The starting design is a nanobody that lies across the β-strands of its target, a gammaproteobacterial protein containing an outer membrane protein assembly factor BamE domain. Every structure and binding outcome described here is computed, not measured.

Target: MSSVFSSRTGTEVTTEQLASFKFGKTTREDVVSAIGNPTRKSELMGKEIWTYYFTMSTALGANRDENTVFEFDKKGVLLNAYKAGAMPGDSGNPLLNAAGR

Starting nanobody: QVQLVETGGGLVQTGGSLRLSCKASGRTDNVNIMGWFRQAPGKERDFVAKINLYIDTTTYADSVKGRFTISRDNASNMVYLLMNNLKPEDTAVYYCAARTIFGRPGSGPESYDYWGQGTQVTVSS

Co-folded model of the target and the binder:
Amino acid sequence: MSSVFSSRTGTEVTTEQLASFKFGKTTREDVVSAIGNPTRKSELMGKEIWTYYFTMSTALGANRDENTVFEFDKKGVLLNAYKAGAMPGDSGNPLLNAAGR
Amino acid sequence: QVQLVETGGGLVQTGGSLRLSCKASGRTDNVNIMGWFRQAPGKERDFVAKINLYIDTTTYADSVKGRFTISRDNASNMVYLLMNNLKPEDTAVYYCAARTIFGRPGSGPESYDYWGQGTQVTVSS
């Protein structure tokens, strides 16, 4: 991989950064302080959803496009955080698991 | 649930242009990528272009770069594929596809959660 010939857009959330957040304790404000504002805020089933989109391509055409999803309760406390589609049958997204992945 | 409806297909001469449209309706709040695929008879469904609806980043297959342009109209939930300098090898059924923020990343059809029924594009010599 050569970073000299790559194009990067959005916010990459690393596995180390994800591991630094505490479910049930981390707040919206803590996440902003650590990684900035999300690409988009939305709602699903009463939860506030933050999406961090990241894309990278190289001169050789290799591409990454990733969503990192944060779910907050109504009080703004982190319930879950995960990279979308990360693991079959063991994702942190109950809707994907319930839909029969 | 998301419904996708393609329009704009048809017959066009080599060198001509055509614009495909895809209207998304239903629960579209968490759809963040829309794209186009195409399938010629007896072939697999091939990636053509995609756009990220949150930040407007676009990606194209090498075979269409410089000739095709994907764009969107946020106000109408429409995504377009402008196809210029068409060639007979562009003949295919073109499908609109959508990925939610929860979908798995990738460039293949397996990374898209919703599909339209397709529209035929035929490029005559």
């Amino acid at each position: 991989m050569s970073s000299v010939f790559s194009s990067r857009t959005g916010t990459e959330v690393t596995t180390e950064q994800l591991a630094s957040f505490k479910f049930g304790k981390t707040t919206r404000e803590d996440v902003v302080s650590a990684i900035g504002n999300p690409t988009r805020k939305s709602e699903l089933m009463g939860k506030e959803i933050w999406t961090y989109y990241f894309t990278m391509s190289t001169a050789l055409g290799a591409n990454r496009d990733e969503n990192t999803v944060f779910e907050f309760d109504k009080k703004g406390v982190l319930l879950n955080a995960y990279k979308a589609g990360a693991m079959p049958g063991d994702s942190g997204n109950p809707l994907l698991n319930a839909a029969g992945r | 649930q998301v419904q996708l409806v393609e329009t704009g297909g048809g017959l066009v001469q080599t060198g001509g242009s055509l614009r495909l449209s895809c209207k998304a309706s239903g629960r579209t709040d968490n759809v963040n990528i829309m794209g186009w695929f195409r399938q010629a008879p007896g072939k697999e469904r091939d990636f053509v272009a995609k756009i990220n609806l949150y930040i407007d980043t676009t990606t194209y297959a090498d075979s269409v770069k410089g000739r095709f342009t994907i764009s969107r109209d946020n106000a109408s939930n429409m995504v377009y594929l402008l196809m210029n300098n068409l060639k007979p090898e562009d003949t295919a059924v073109y499908y609109c596809a959508a990925r939610t923020i929860f979908g798995r990343p990738g460039s293949g059809p397996e990374s898209y959660d919703y599909w339209g029924q397709g529209t035929q594009v035929t490029v005559s010599s």

Residues are numbered sequentially along each chain, not by an antibody scheme. In CDR1, Asn30 and Asn32 hydrogen-bond to the target's Ser42 and Asn67, respectively. In CDR2, Asn52 and Ile55 rest on target Tyr53, while Tyr54 covers target Thr39, Arg40 and Thr51. Lys50 of CDR2 and Arg99 of CDR3 both form salt bridges with target Asp65. Also in CDR3, Ile101 lies against target Thr51 and hydrogen-bonds through its backbone to target Asn67, and Phe102 meets target Leu44, Val69, Tyr82 and Leu96. Each mutant is made from, and compared with, the best design so far, called the parent.

The mutant with phenylalanine in place of Tyr54 shows no predicted gain or loss in binding. Its ring covers target Thr39, Arg40 and Thr51 just as the tyrosine does, which suggests that the hydroxyl contributes little. The parent stays as it is.

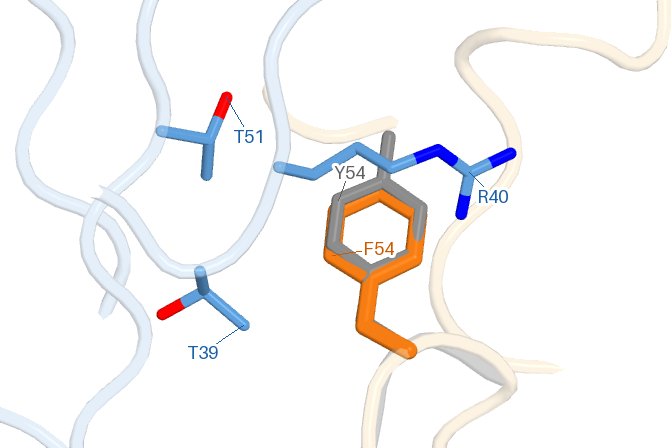
Phenylalanine in place of Tyr54 beside target Thr39, Arg40 and Thr51, with the old side chain gray, the new one orange and the target's residues blue. Throughout, dashed lines are the polar contacts of just the one model drawn; only those that persist from model to model count as bonds in the text.

According to the model, aspartate in place of Asn52 probably lowers affinity sharply. The asparagine rests on target Tyr53, whereas the mutant cannot be placed reliably. The two side chains are nearly the same shape, so the likely difficulty is chemical: aspartate loses a hydrogen-bond donor and brings a negative charge up against an aromatic ring.

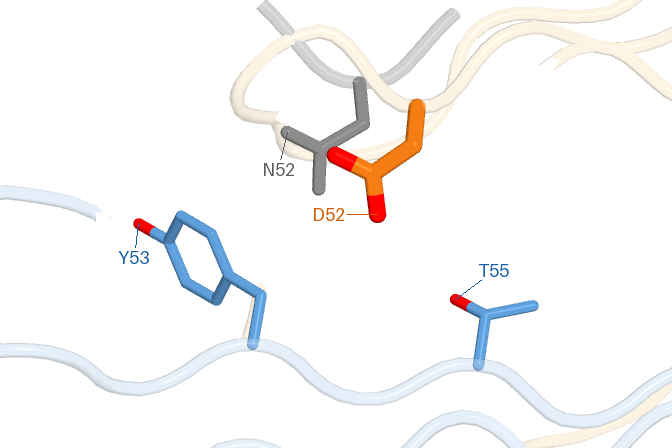
Aspartate in place of Asn52, with target Tyr53 and Thr55.

Once leucine is introduced in place of Tyr54, the nanobody is predicted to become a much weaker binder. No dependable arrangement replaces the packing on target Thr39, Arg40 and Thr51. Since phenylalanine is tolerated, this patch seems to need a broad, flat ring, which a branched aliphatic side chain cannot supply.

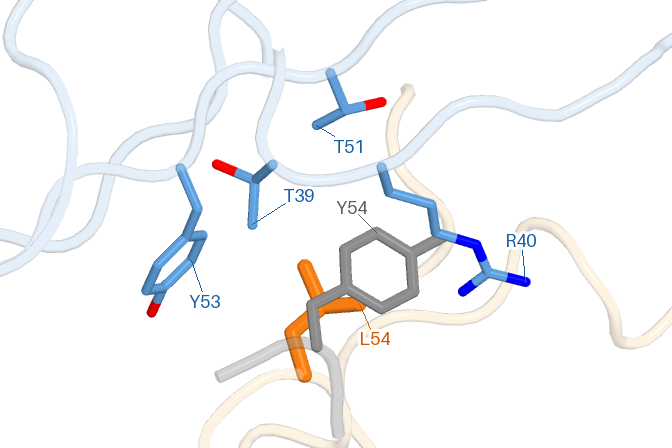
Leucine in place of Tyr54, with target Thr39, Arg40, Thr51 and Tyr53.

Alanine in place of Gly106, in CDR3, is likely a setback. The glycine only grazes target Asp65, and the mutant's position is uncertain, so contacts offer little explanation. The loop may rely on a backbone conformation that glycine adopts more easily.

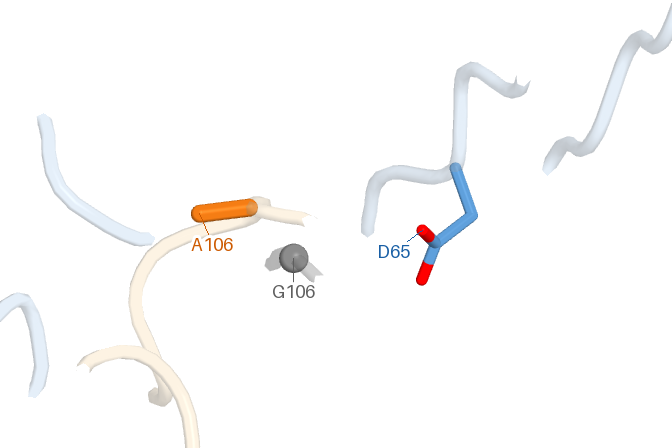
Alanine in place of Gly106, with target Asp65.

For the nanobody carrying tyrosine in place of Phe102, predicted association is disfavored relative to the parent. The phenylalanine sits among target Leu44, Val69, Tyr82 and Leu96, but the mutant has no well-defined fit. In such hydrophobic surroundings, an added hydroxyl may shed its water without finding a partner.

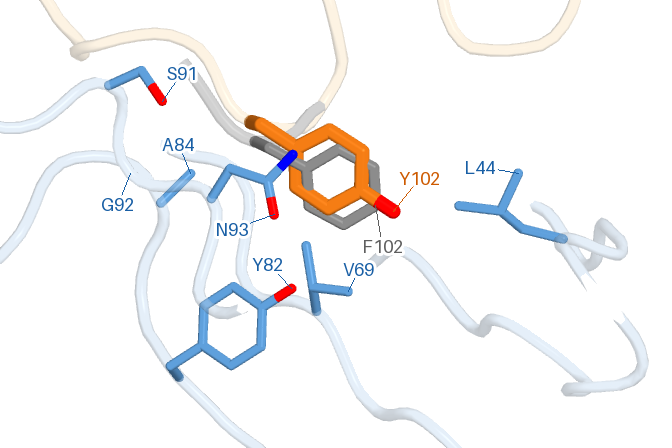
Tyrosine in place of Phe102, with target residues including Leu44, Val69 and Tyr82.

The mutant with glycine in place of Asn52 is dropped, as it is predicted to bind far worse. The side chain that meets target Tyr53 is gone, and no trustworthy complex emerges. Taken with the aspartate result, this suggests that the site benefits from both the bulk and the neutral amide of asparagine.

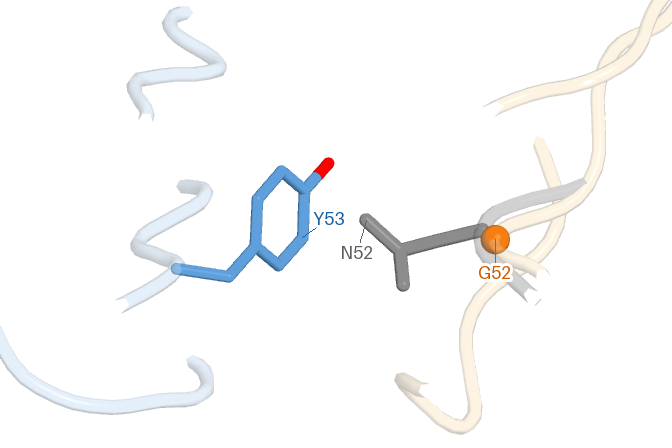
Glycine in place of Asn52, laid onto the parent's pose, with target Tyr53.

Glutamate in place of Gly103, in CDR3, probably lowers affinity a great deal, by the model's account. The glycine brushes Ala84 and Gly85 in a target loop, and the mutant's placement is unresolved. Neither target residue offers a positive charge, so a long acidic side chain may be poorly accommodated.

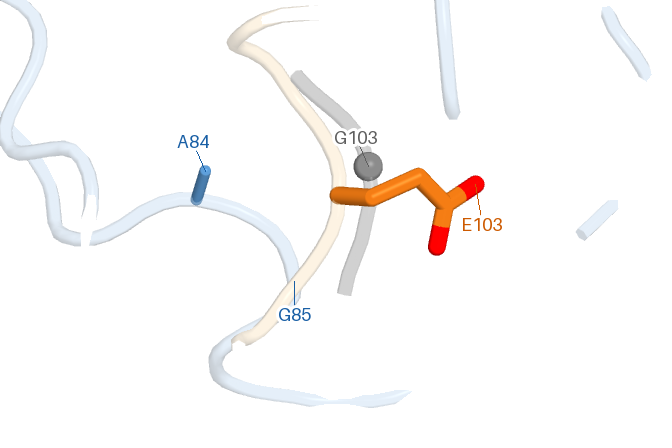
Glutamate in place of Gly103, laid onto the parent's pose, with target Ala84 and Gly85.

With phenylalanine in place of Arg99 and lysine in place of Arg104, the nanobody is expected to become a far weaker binder. In the parent, Arg99 pairs with target Asp65, while Arg104 makes only glancing contact with target Gly85 and Arg101. The mutant yields no reliable complex. Loss of the salt bridge is a plausible cause, but the two substitutions cannot be judged separately.

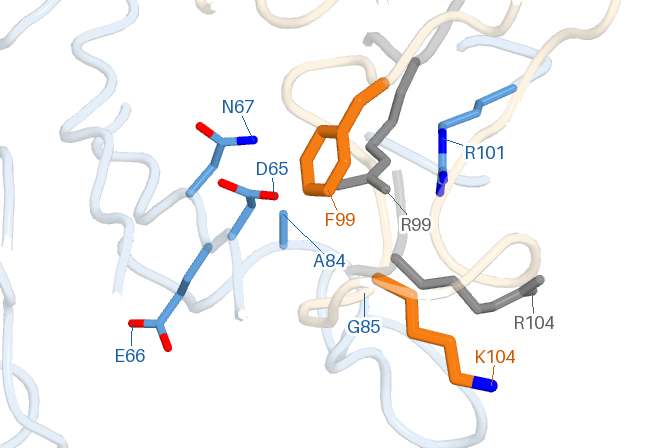
Phenylalanine in place of Arg99 and lysine in place of Arg104, with target residues including Asp65, Gly85 and Arg101.

Threonine in place of Gly103 is likely an improvement. Like the glycine, it only brushes target Ala84 and Gly85, but the binder's Pro105 now packs against target Glu66. A short, neutral, β-branched residue restricts the backbone and may settle CDR3 without the length or charge of glutamate. This mutant becomes the parent.

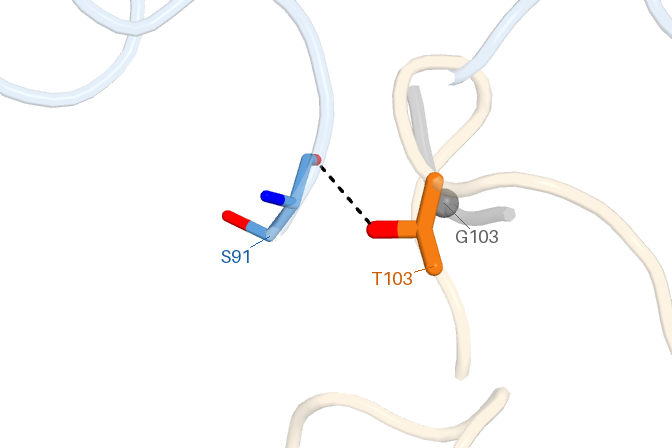
Threonine in place of Gly103, with target Ser91.

With serine in place of Thr100, association is computed to be favored over that of the new parent. Either residue makes only marginal contact with target Asn67, so the contacts do not explain the gain. Removing a methyl group may ease packing within CDR3. Ser100 is carried forward with Thr103.

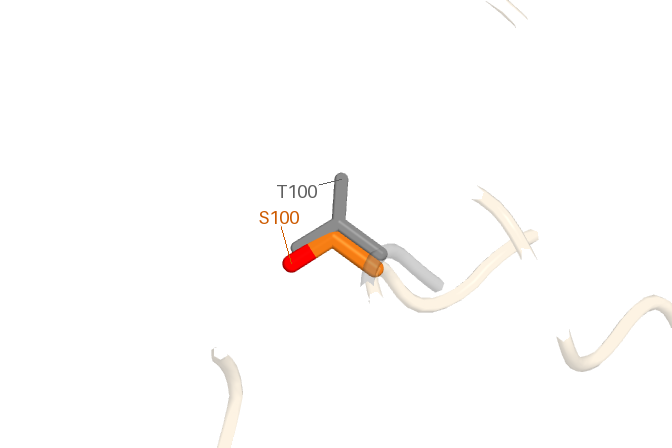
Serine in place of Thr100, with no target residue close enough to be drawn.

The mutant with leucine in place of Phe102 is predicted to bind far worse and is set aside. In the current parent, the ring lies against target Leu44, Ile49, Val69 and Tyr82, and the residue's backbone hydrogen-bonds to that of target Gly85. With leucine, the model finds no convincing fit. Hydrophobicity alone appears insufficient: leucine probably underfills the site, while tyrosine adds unwanted polarity.

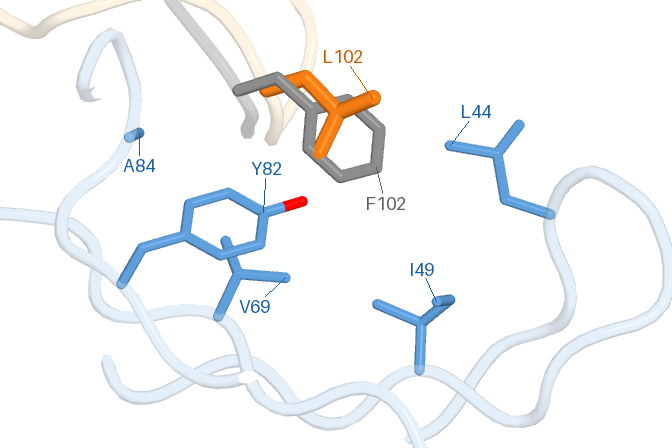
Leucine in place of Phe102, with target Leu44, Ile49, Val69, Tyr82 and Ala84.

In the model, lysine in place of Thr57 together with phenylalanine in place of Pro105 probably reduces affinity steeply. Thr57, in CDR2, lightly touches target Thr9 and Thr55, and Pro105 rests on target Asp65 and Glu66. How the mutant sits is unclear. The new charge, the bulky ring or the loss of proline's rigidity could each be responsible.

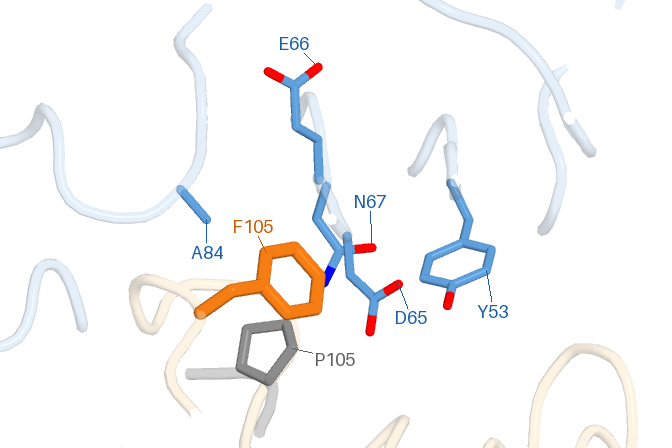
Phenylalanine in place of Pro105, with target residues including Asp65 and Glu66.

Once phenylalanine stands in place of Asn32, the nanobody becomes a much weaker binder in the prediction. The ring packs against target Tyr53 and Asn67, but it cannot make the asparagine's hydrogen bond to the latter. Added hydrophobic contact apparently fails to repay the loss of a matched polar partner.

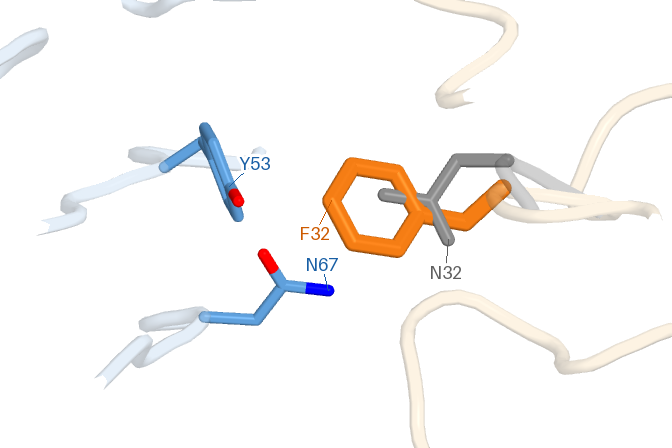
Phenylalanine in place of Asn32, with the parent laid onto the new pose and target Tyr53 and Asn67 shown.

Aspartate in place of Pro105 is likely a major setback. The proline lies against target Asp65 and Glu66, and the mutant has no secure placement. A carboxylate would probably be repelled by these acidic neighbors. Both mutants that alter this position also give up proline's constraint on the backbone, which may matter in itself.

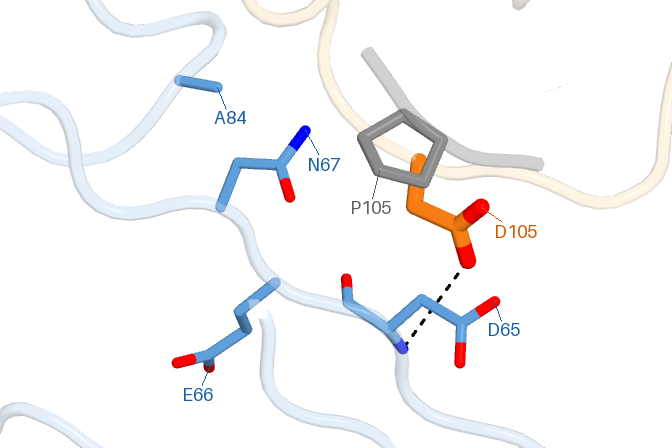
Aspartate in place of Pro105, with target Asp65, Glu66, Asn67 and Ala84.

For the nanobody carrying glutamate in place of Arg99 and methionine in place of Phe102, modelled association is strongly disfavored relative to the parent. The mutant's binding mode is undetermined. One substitution turns the salt bridge with target Asp65 into a potential repulsion, and the other takes the ring away from the hydrophobic patch around target Val69 and Tyr82. Either could account for the loss.

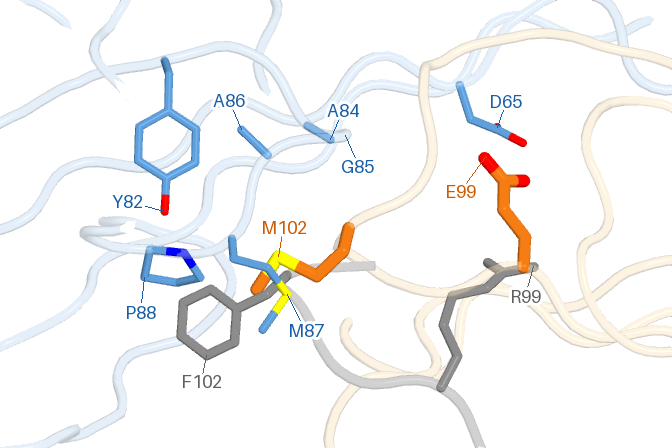
Glutamate in place of Arg99 and methionine in place of Phe102, with target residues including Asp65, Tyr82 and Gly85.

The mutant with tyrosine in place of Thr59, in CDR2, is predicted to bind better and is kept. The threonine scarcely reaches target Asn63, whereas the tyrosine packs against it and hydrogen-bonds to target Thr55. The binder's Lys50 also gains a hydrogen bond to target Asn63. The larger side chain seems to span a gap, and Tyr59 joins Ser100 and Thr103 in the parent.

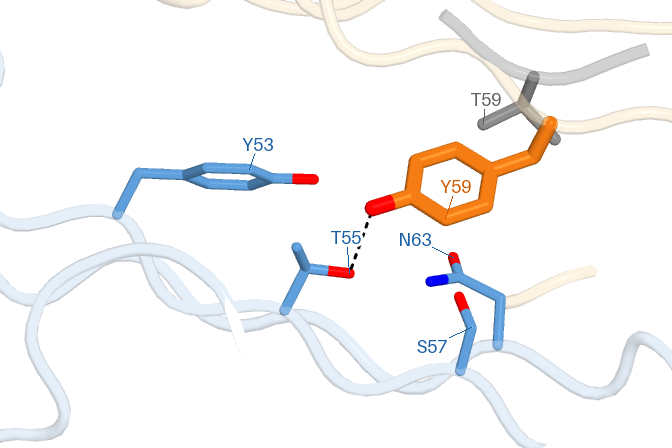
Tyrosine in place of Thr59, with target Tyr53, Thr55, Ser57 and Asn63.

The model indicates that serine in place of Asp29, in CDR1, probably lowers affinity severely. The aspartate only skims target Ser42 and Glu43, and the mutant cannot be positioned with confidence. Such slight contacts do not explain the loss, although the aspartate may help to shape its own loop.

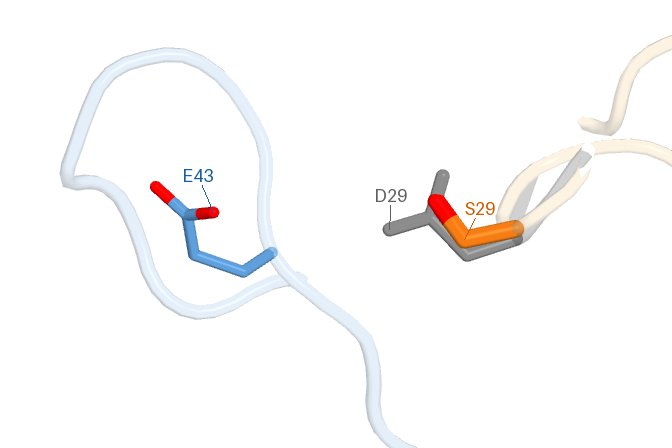
Serine in place of Asp29, laid onto the parent's pose, with target Glu43.

Once tryptophan is introduced in place of Tyr54 and phenylalanine in place of Tyr59, the nanobody is predicted to become a tighter binder. Trp54 covers the same target Thr39, Arg40 and Thr51, in keeping with an apparent preference for rings there. Phe59 gives up the hydrogen bond to target Thr55 but lies along target Gly61, Ala62 and Asn63. Elsewhere, the binder's Thr57 now packs on target Thr55, Ile101 trades its backbone hydrogen bond to target Asn67 for packing, and Pro105 loses contact with target Glu66. Broader aromatic contact may outweigh these losses, though neither substitution can be credited alone. Both are retained.

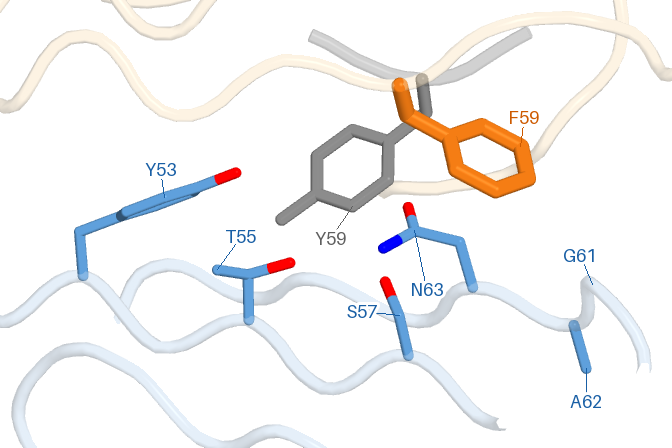
Phenylalanine in place of Tyr59, with target residues including Thr55, Gly61, Ala62 and Asn63.

This mutant is the best design overall. It differs from the start by Trp54, Phe59, Ser100 and Thr103, has a confidently modelled interface, and is predicted to bind far better than the starting nanobody.

Final design: QVQLVETGGGLVQTGGSLRLSCKASGRTDNVNIMGWFRQAPGKERDFVAKINLWIDTTFYADSVKGRFTISRDNASNMVYLLMNNLKPEDTAVYYCAARSIFTRPGSGPESYDYWGQGTQVTVSS

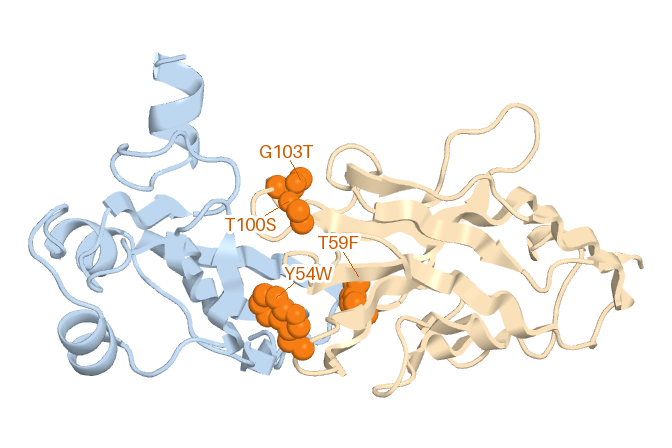
The whole final complex, with the target pale blue, the binder pale orange and the side chains that differ from the start as orange spheres.

Against this target, the predictions favor aromatic side chains at three binder positions. Position 54 suits a flat ring over target Thr39, Arg40 and Thr51. Position 59 suits a ring long enough to lie against target Asn63. Position 102 is best served by phenylalanine, set among target Leu44, Val69 and Tyr82. Around these, the modelled interface keeps neutral amides, with Asn30 at target Ser42, Asn32 at target Asn67 and Asn52 at target Tyr53. It also retains the positive charges of Lys50 and Arg99 opposite target Asp65, although neither is tested alone.

Residues that hardly touch the target matter too: the predictions prefer small, hydroxyl-bearing Ser100 and Thr103, and favor leaving Asp29 and Gly106 in place. They argue against acidic side chains at 52, 103 and 105, where proline is the safer choice, and against leucine at 54 or 102. They likewise disfavor a hydroxyl on the ring at 102, glycine at 52, and trading the hydrogen bond of Asn32 for hydrophobic bulk.